The target was a bacterial UPF0033 domain-containing protein: MVSLDLRNLIIPFCLLKASNAFLSLKKGDILEILCDDQENFKNLMKIIPSDSCELISVKDLDETASGWKVQLKKINL

The starting nanobody, numbered sequentially along its chain, was: QVQLVESGGGLVQAGGSLRLSCAASGSTSRISQMGWYRQAPGKQRDFLAVITERSRQIYADSVKGRFTISRDNAKNTAYLQMNSLKVEDTAVYYCAAGTEEDGPLLYWGQGTQVTVSS

Computed backbone of the complex, before any changes:
Amino acid sequence: MVSLDLRNLIIPFCLLKASNAFLSLKKGDILEILCDDQENFKNLMKIIPSDSCELISVKDLDETASGWKVQLKKINL
Amino acid sequence: QVQLVESGGGLVQAGGSLRLSCAASGSTSRISQMGWYRQAPGKQRDFLAVITERSRQIYADSVKGRFTISRDNAKNTAYLQMNSLKVEDTAVYYCAAGTEEDGPLLYWGQGTQVTVSS
């Protein structure tokens, strides 16, 4: 599992880091992403090919934090 | 450990609406997330939407603006409101859930058929 903390990063650096990490994954690997900005996450999900990943987890980080954690599994490419 | 029961599927004309429900039971820990997926015959399973315990909502681009996920934490129930349905929305719709202890969306319902006719 590869984990990226994208909190407090700005576009385009956060998108480039996540895209590069996802492209380097093997089939079945999980990319974990820590997010704090919904627009950045929305743009990230548009860049990662939807036919090459499956969202398998979304969790709030803690009761006081605004951030969340997402796990994406690389599939069949 | 967690049992999920979907309801609300059926036949609807294009342009119509359906509301799916998913009731979770049997969990000894809090359900941290609930989500909806669908699968048409011969196709890969599609993610649709997920909602967290704090009601953070994430949607697939293909359904954003037409589908709305919601949750009643007291009932451990998730809902999927589907509006402006199209023939290509025809599929078996699956509810999924994850707990605090187990992590990812490991628990799955048996699915409910949604058929959209032109």

Nothing here was measured; every structure and outcome is a computed prediction.

Introduced into the starting nanobody, Q57P in CDR2 produced a predicted gain in binding. The glutamine had made no lasting contact, whereas the proline's backbone hydrogen-bonded to target Q38. Binder Q33, I58 and D61 gained packing against target K59, Q38 and K42, respectively, although binder R56 left target W68. Proline may have steadied a favorable backbone shape, and this variant became the current lead.

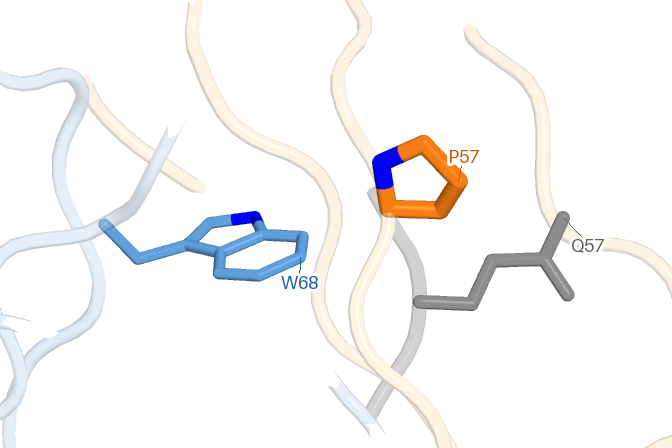
Q57P beside target W68, with the old side chain gray, the new one orange and target residues blue. Here and below, any dashes link polar atoms that lie close in one sampled model; the discussion ignores those that don't recur across predictions.

With S32Y in CDR1, the binder was predicted to be on par with the current lead. The serine had only grazed target V58 and K59, while the tyrosine rested against K59. Two CDR3 backbone hydrogen bonds to that lysine also appeared, but binder Q33 shifted its packing from target V58 to S57. The mutation was not kept.

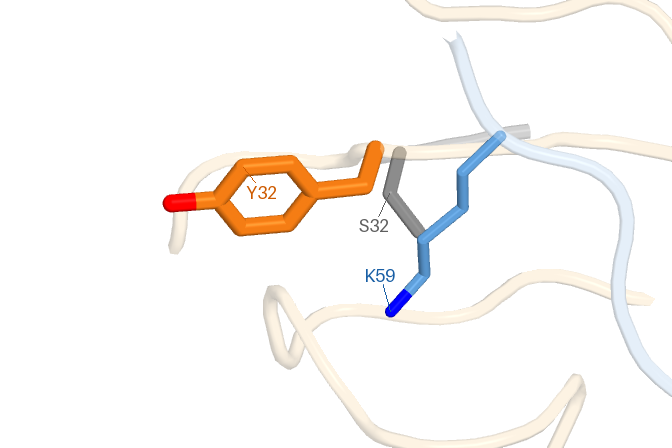
S32Y beside target K59.

Grafting G103N and P104L onto CDR3 left the modelled grip on the target essentially unchanged. Unlike the glycine, the asparagine hydrogen-bonded to target S57 and K59, while the leucine took over the proline's contact with target I56. The new bonds may only have repaid the cost of displacing water, and the current lead stood.

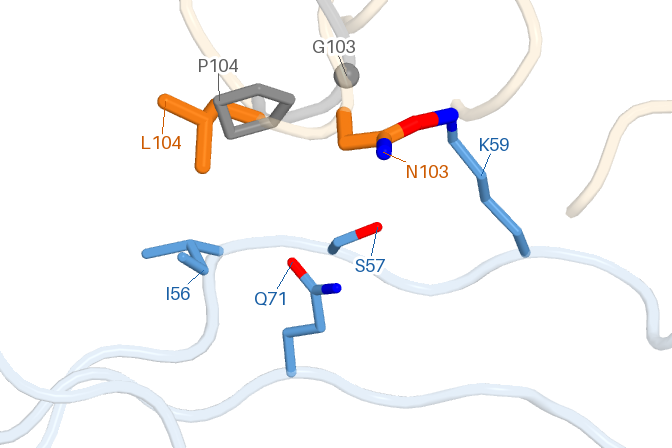
G103N and P104L with target I56, S57, K59 and Q71.

The L105H variant showed poorer predicted binding and was set aside. This CDR3 leucine had both packed against target I56 and formed a backbone-to-backbone hydrogen bond with it, whereas histidine scarcely reached it. Binder P104 and L106 picked up target I30 and I56, but binder Q33 and T52 lost their packing against target K59, as did binder I58 against target V58.

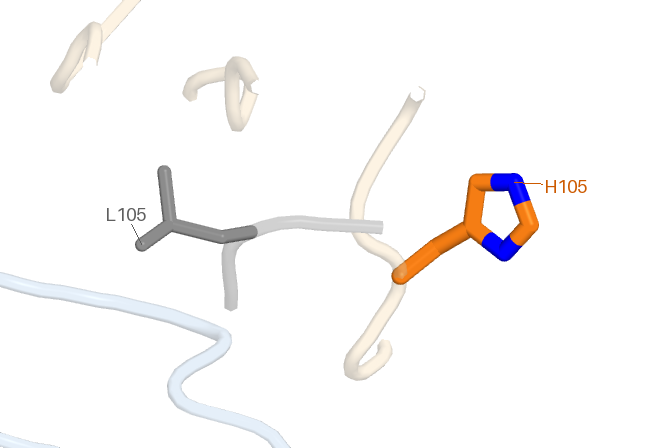
L105H, with the old binder laid onto the new pose and no target residue near enough to draw.

For the CDR2 pair T52M and R56F, the predicted consequence for complex formation was a large loss. The threonine had hydrogen-bonded to target D60, and the arginine had formed a salt bridge with it. The variant could not be placed reliably on the target. Two hydrophobic replacements plausibly left that carboxylate without its partners, though their effects could not be separated.

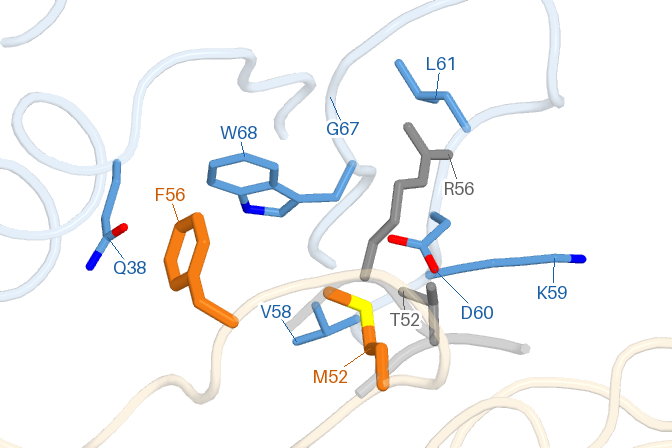
T52M and R56F amid target residues including V58, K59, D60 and W68.

Introduced together into the current lead, I58M and G103D produced a loss in computed binding. Methionine retained the isoleucine's contacts with target Q38, F41 and W68 but exchanged V58 for V70. The aspartate, like the glycine, merely brushed target S57 and K59. Either a more flexible side chain or an unpaired charge could have been responsible.

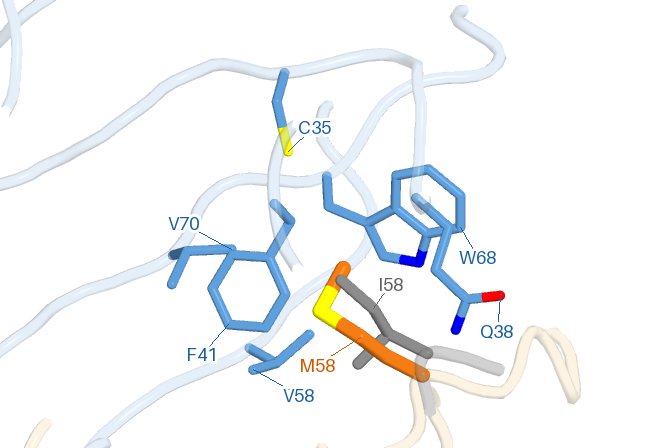
I58M among target Q38, F41, V58, W68 and V70.

With Q33A in CDR1, the binder was expected to be far looser than the current lead. The glutamine had lain against target V58 and K59, and with alanine no trustworthy binding arrangement emerged. A methyl group was probably too short to cover this part of the target strand.

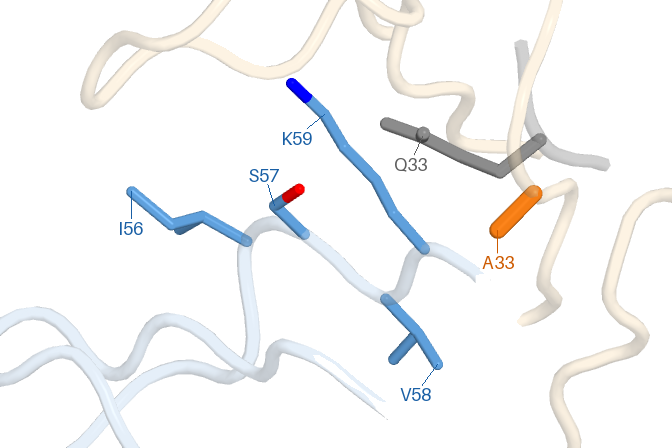
Q33A beside target I56, S57, V58 and K59.

Grafting L105Y onto the current lead greatly loosened its predicted grip. The leucine had held target I56 through both backbone and side chain, but the tyrosine variant had no dependable placement. The bulky ring may have fitted poorly against the strand, although no new contacts were available to confirm this.

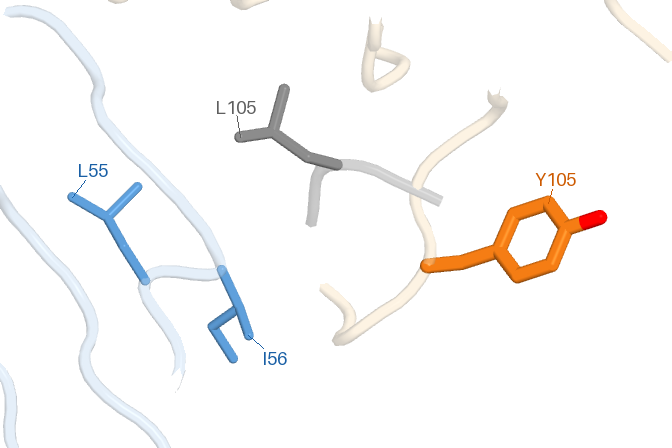
L105Y near target L55 and I56, with the variant laid onto the earlier design's pose.

The variant combining S32R and Y59F showed about the same predicted binding and was not retained. The arginine found no stable partner, while the phenylalanine made a backbone hydrogen bond to target Q38, which the tyrosine had hardly touched. As with S32Y, CDR3 gained backbone bonds to target K59 and binder Q33 lost its packing against target V58, changes that may have cancelled.

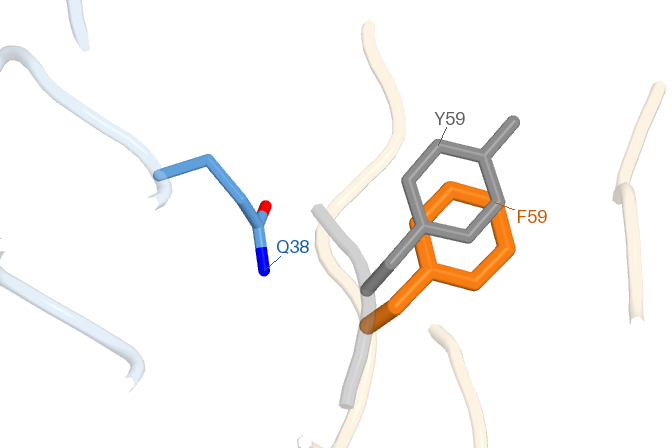
Y59F beside target Q38.

For R54K with I58L, both in CDR2, the computed effect on complex formation was a gain. Lysine preserved the arginine's contacts with target D60, added packing against E63, and hydrogen-bonded to the backbone of D62 and E63 in the same acidic loop. Leucine touched the same four target residues as isoleucine, and binder R56 gained a backbone bond to target W68. Neither mutation could be credited alone, and both joined Q57P in the current lead.

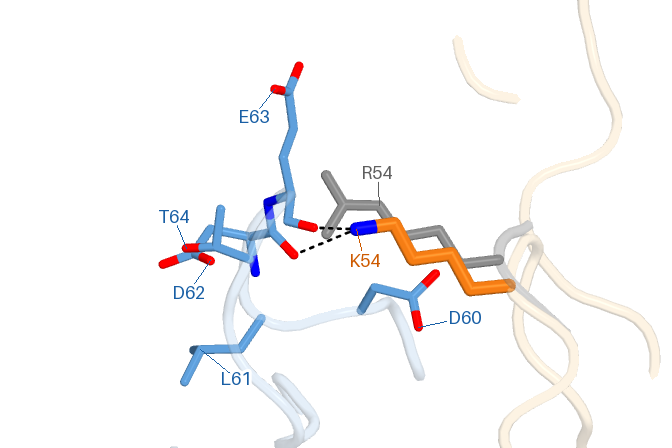
R54K beside the target loop from D60 to T64.

Introduced into this new lead, L58I and L105I produced a predicted loss in binding. Both isoleucines kept the leucines' contacts, so the immediate partners explained little. Binder R56 lost its backbone bond to target W68, while binder G103 gained one to target K59. Branching closer to the backbone may have been unfavorable at either site.

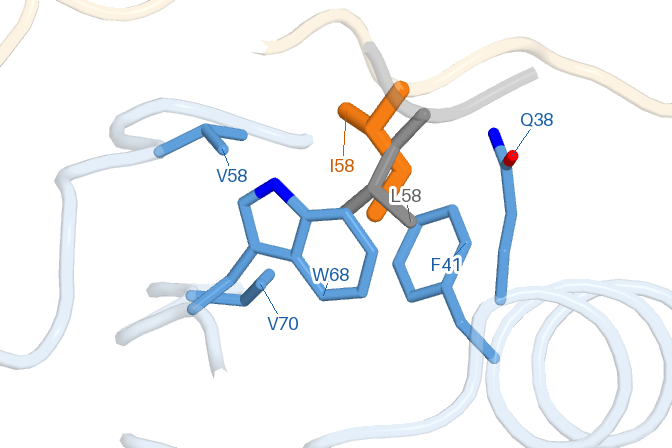
L58I among target Q38, F41, V58, W68 and V70.

With P104L alone, the modelled binding was level with that of the current lead, which stayed in place. Leucine settled against target I56, which the proline only skimmed in this background. Binder R56 and G103 gained hydrogen bonds to target G67 and S57, while binder K54 lost one to target D62.

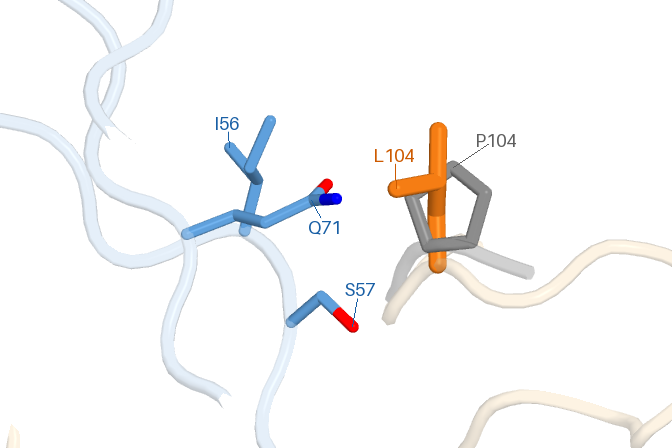
P104L near target I56, S57 and Q71.

Grafting L105H onto the current lead, which now carried K54 and L58, improved its predicted grip. Histidine again gave up the leucine's hold on target I56, and binder P104 and L106 again took up target I30 and I56. This time the earlier packing losses around target K59 did not recur, and binder S32 gained contact there, although binder K54 lost its bonds to the backbone of target D62 and E63. The altered CDR2 may have accommodated the CDR3 rearrangement better, and L105H was carried forward.

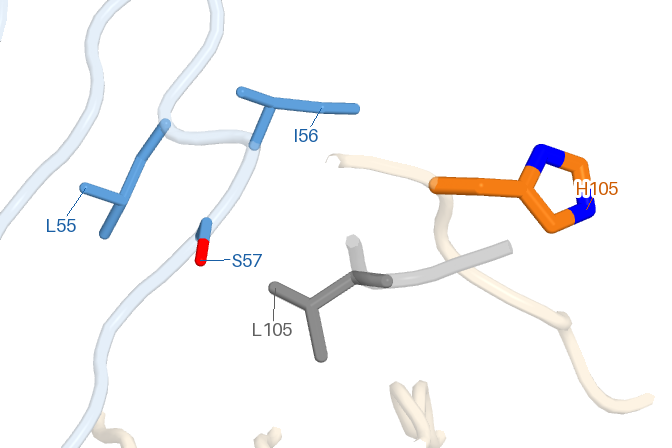
L105H near target L55, I56 and S57.

The Y59R variant showed poorer computed binding. The tyrosine's backbone hydrogen bond to target Q38 disappeared, and the arginine made only glancing contact with target F41 and K42. A positive charge near that lysine may have added to the penalty.

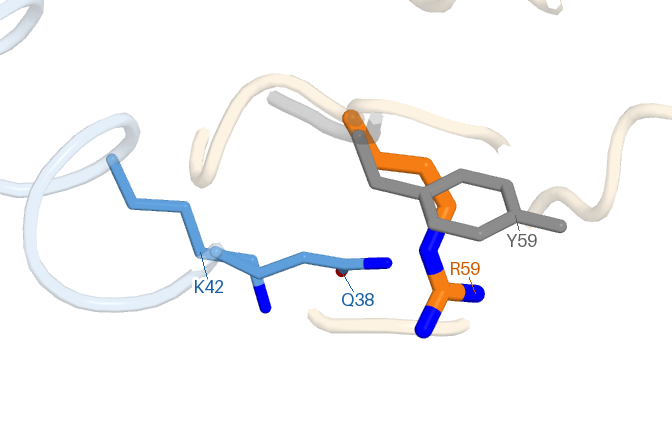
Y59R near target Q38 and K42.

For T52G with D102E, the predicted consequence for complex formation was a loss. Glycine surrendered the threonine's hydrogen bond to target D60 and nearly all its packing along V58 to D60. In CDR3, glutamate lost the aspartate's faint contact with target K59. Binder Q33 moved from target V58 toward L55 and I56, suggesting slippage along the strand.

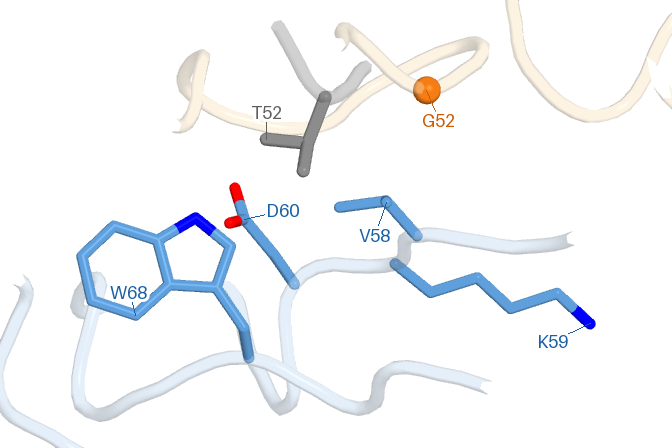
T52G beside target V58, K59, D60 and W68.

Introduced into the current lead, T52S produced no net change in predicted binding and was not adopted. Serine lost the threonine's packing against target V58, K59 and D60 but kept the hydrogen bond to D60. This suggested that the hydroxyl mattered more than the methyl group.

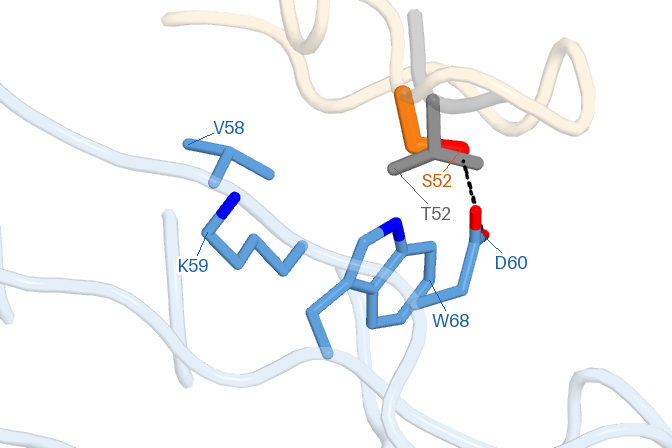
T52S beside target V58, K59, D60 and W68.

With L58A, the binder was predicted to be much looser than the current lead. Alanine still touched target F41 and W68 but lost Q38, and it presumably buried much less of the two aromatic rings. Target K42 gained a salt bridge with binder D61 but also came close to the like charge of binder K64.

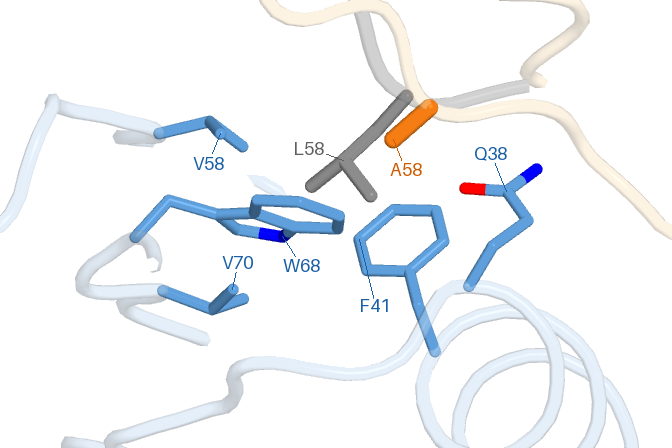
L58A among target Q38, F41, V58, W68 and V70.

Grafting T52G alone onto the current lead sharply loosened its modelled grip. The bond to target D60 and most of the threonine's packing vanished again, and new contacts with target S50, L55 and I56 did not compensate. Set beside serine, this pointed to the missing hydroxyl, perhaps compounded by glycine's flexibility. The contacts did not explain why the loss had been smaller alongside D102E.

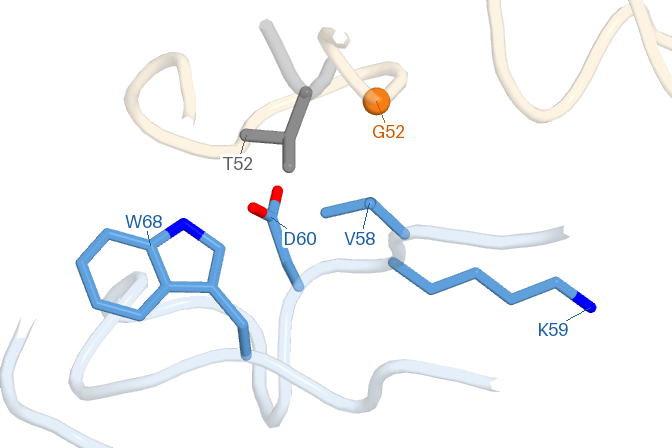
T52G as a single mutation, with target V58, K59, D60 and W68.

The best design overall carried R54K, Q57P, I58L and L105H. It was predicted to bind far better than the starting nanobody, with moderate confidence in its modelled interface. Its sequence was: QVQLVESGGGLVQAGGSLRLSCAASGSTSRISQMGWYRQAPGKQRDFLAVITEKSRPLYADSVKGRFTISRDNAKNTAYLQMNSLKVEDTAVYYCAAGTEEDGPHLYWGQGTQVTVSS

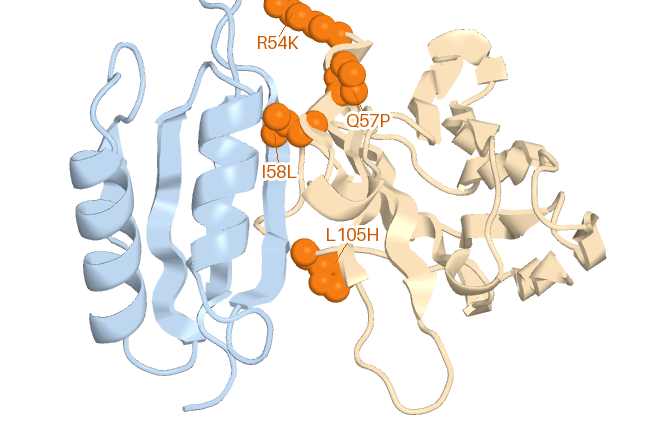
The final complex, with the target pale blue, the binder pale orange and the side chains that differ from the start as orange spheres.

The predictions favored a binder that covered the target strand around V58 and supplied polar partners to target D60, chiefly through CDR2. This meant a small hydroxyl-bearing residue at binder position 52, accompanied by the salt-bridging R56. Position 58 called for a substantial aliphatic side chain against target F41 and W68, with leucine faring best when paired with lysine at 54 beside the acidic loop. Proline was preferred at 57, and glutamine at 33 supplied reach across the strand. Histidine at 105 helped only in the background containing K54 and L58, with its neighbors covering target I30 and I56.

The predictions disfavored alanine at binder position 33 or 58, glycine at 52, joint hydrophobic replacement of 52 and 56, arginine at 59 and tyrosine at 105. Extra contacts from positions 32, 103 and 104 brought no computed advantage.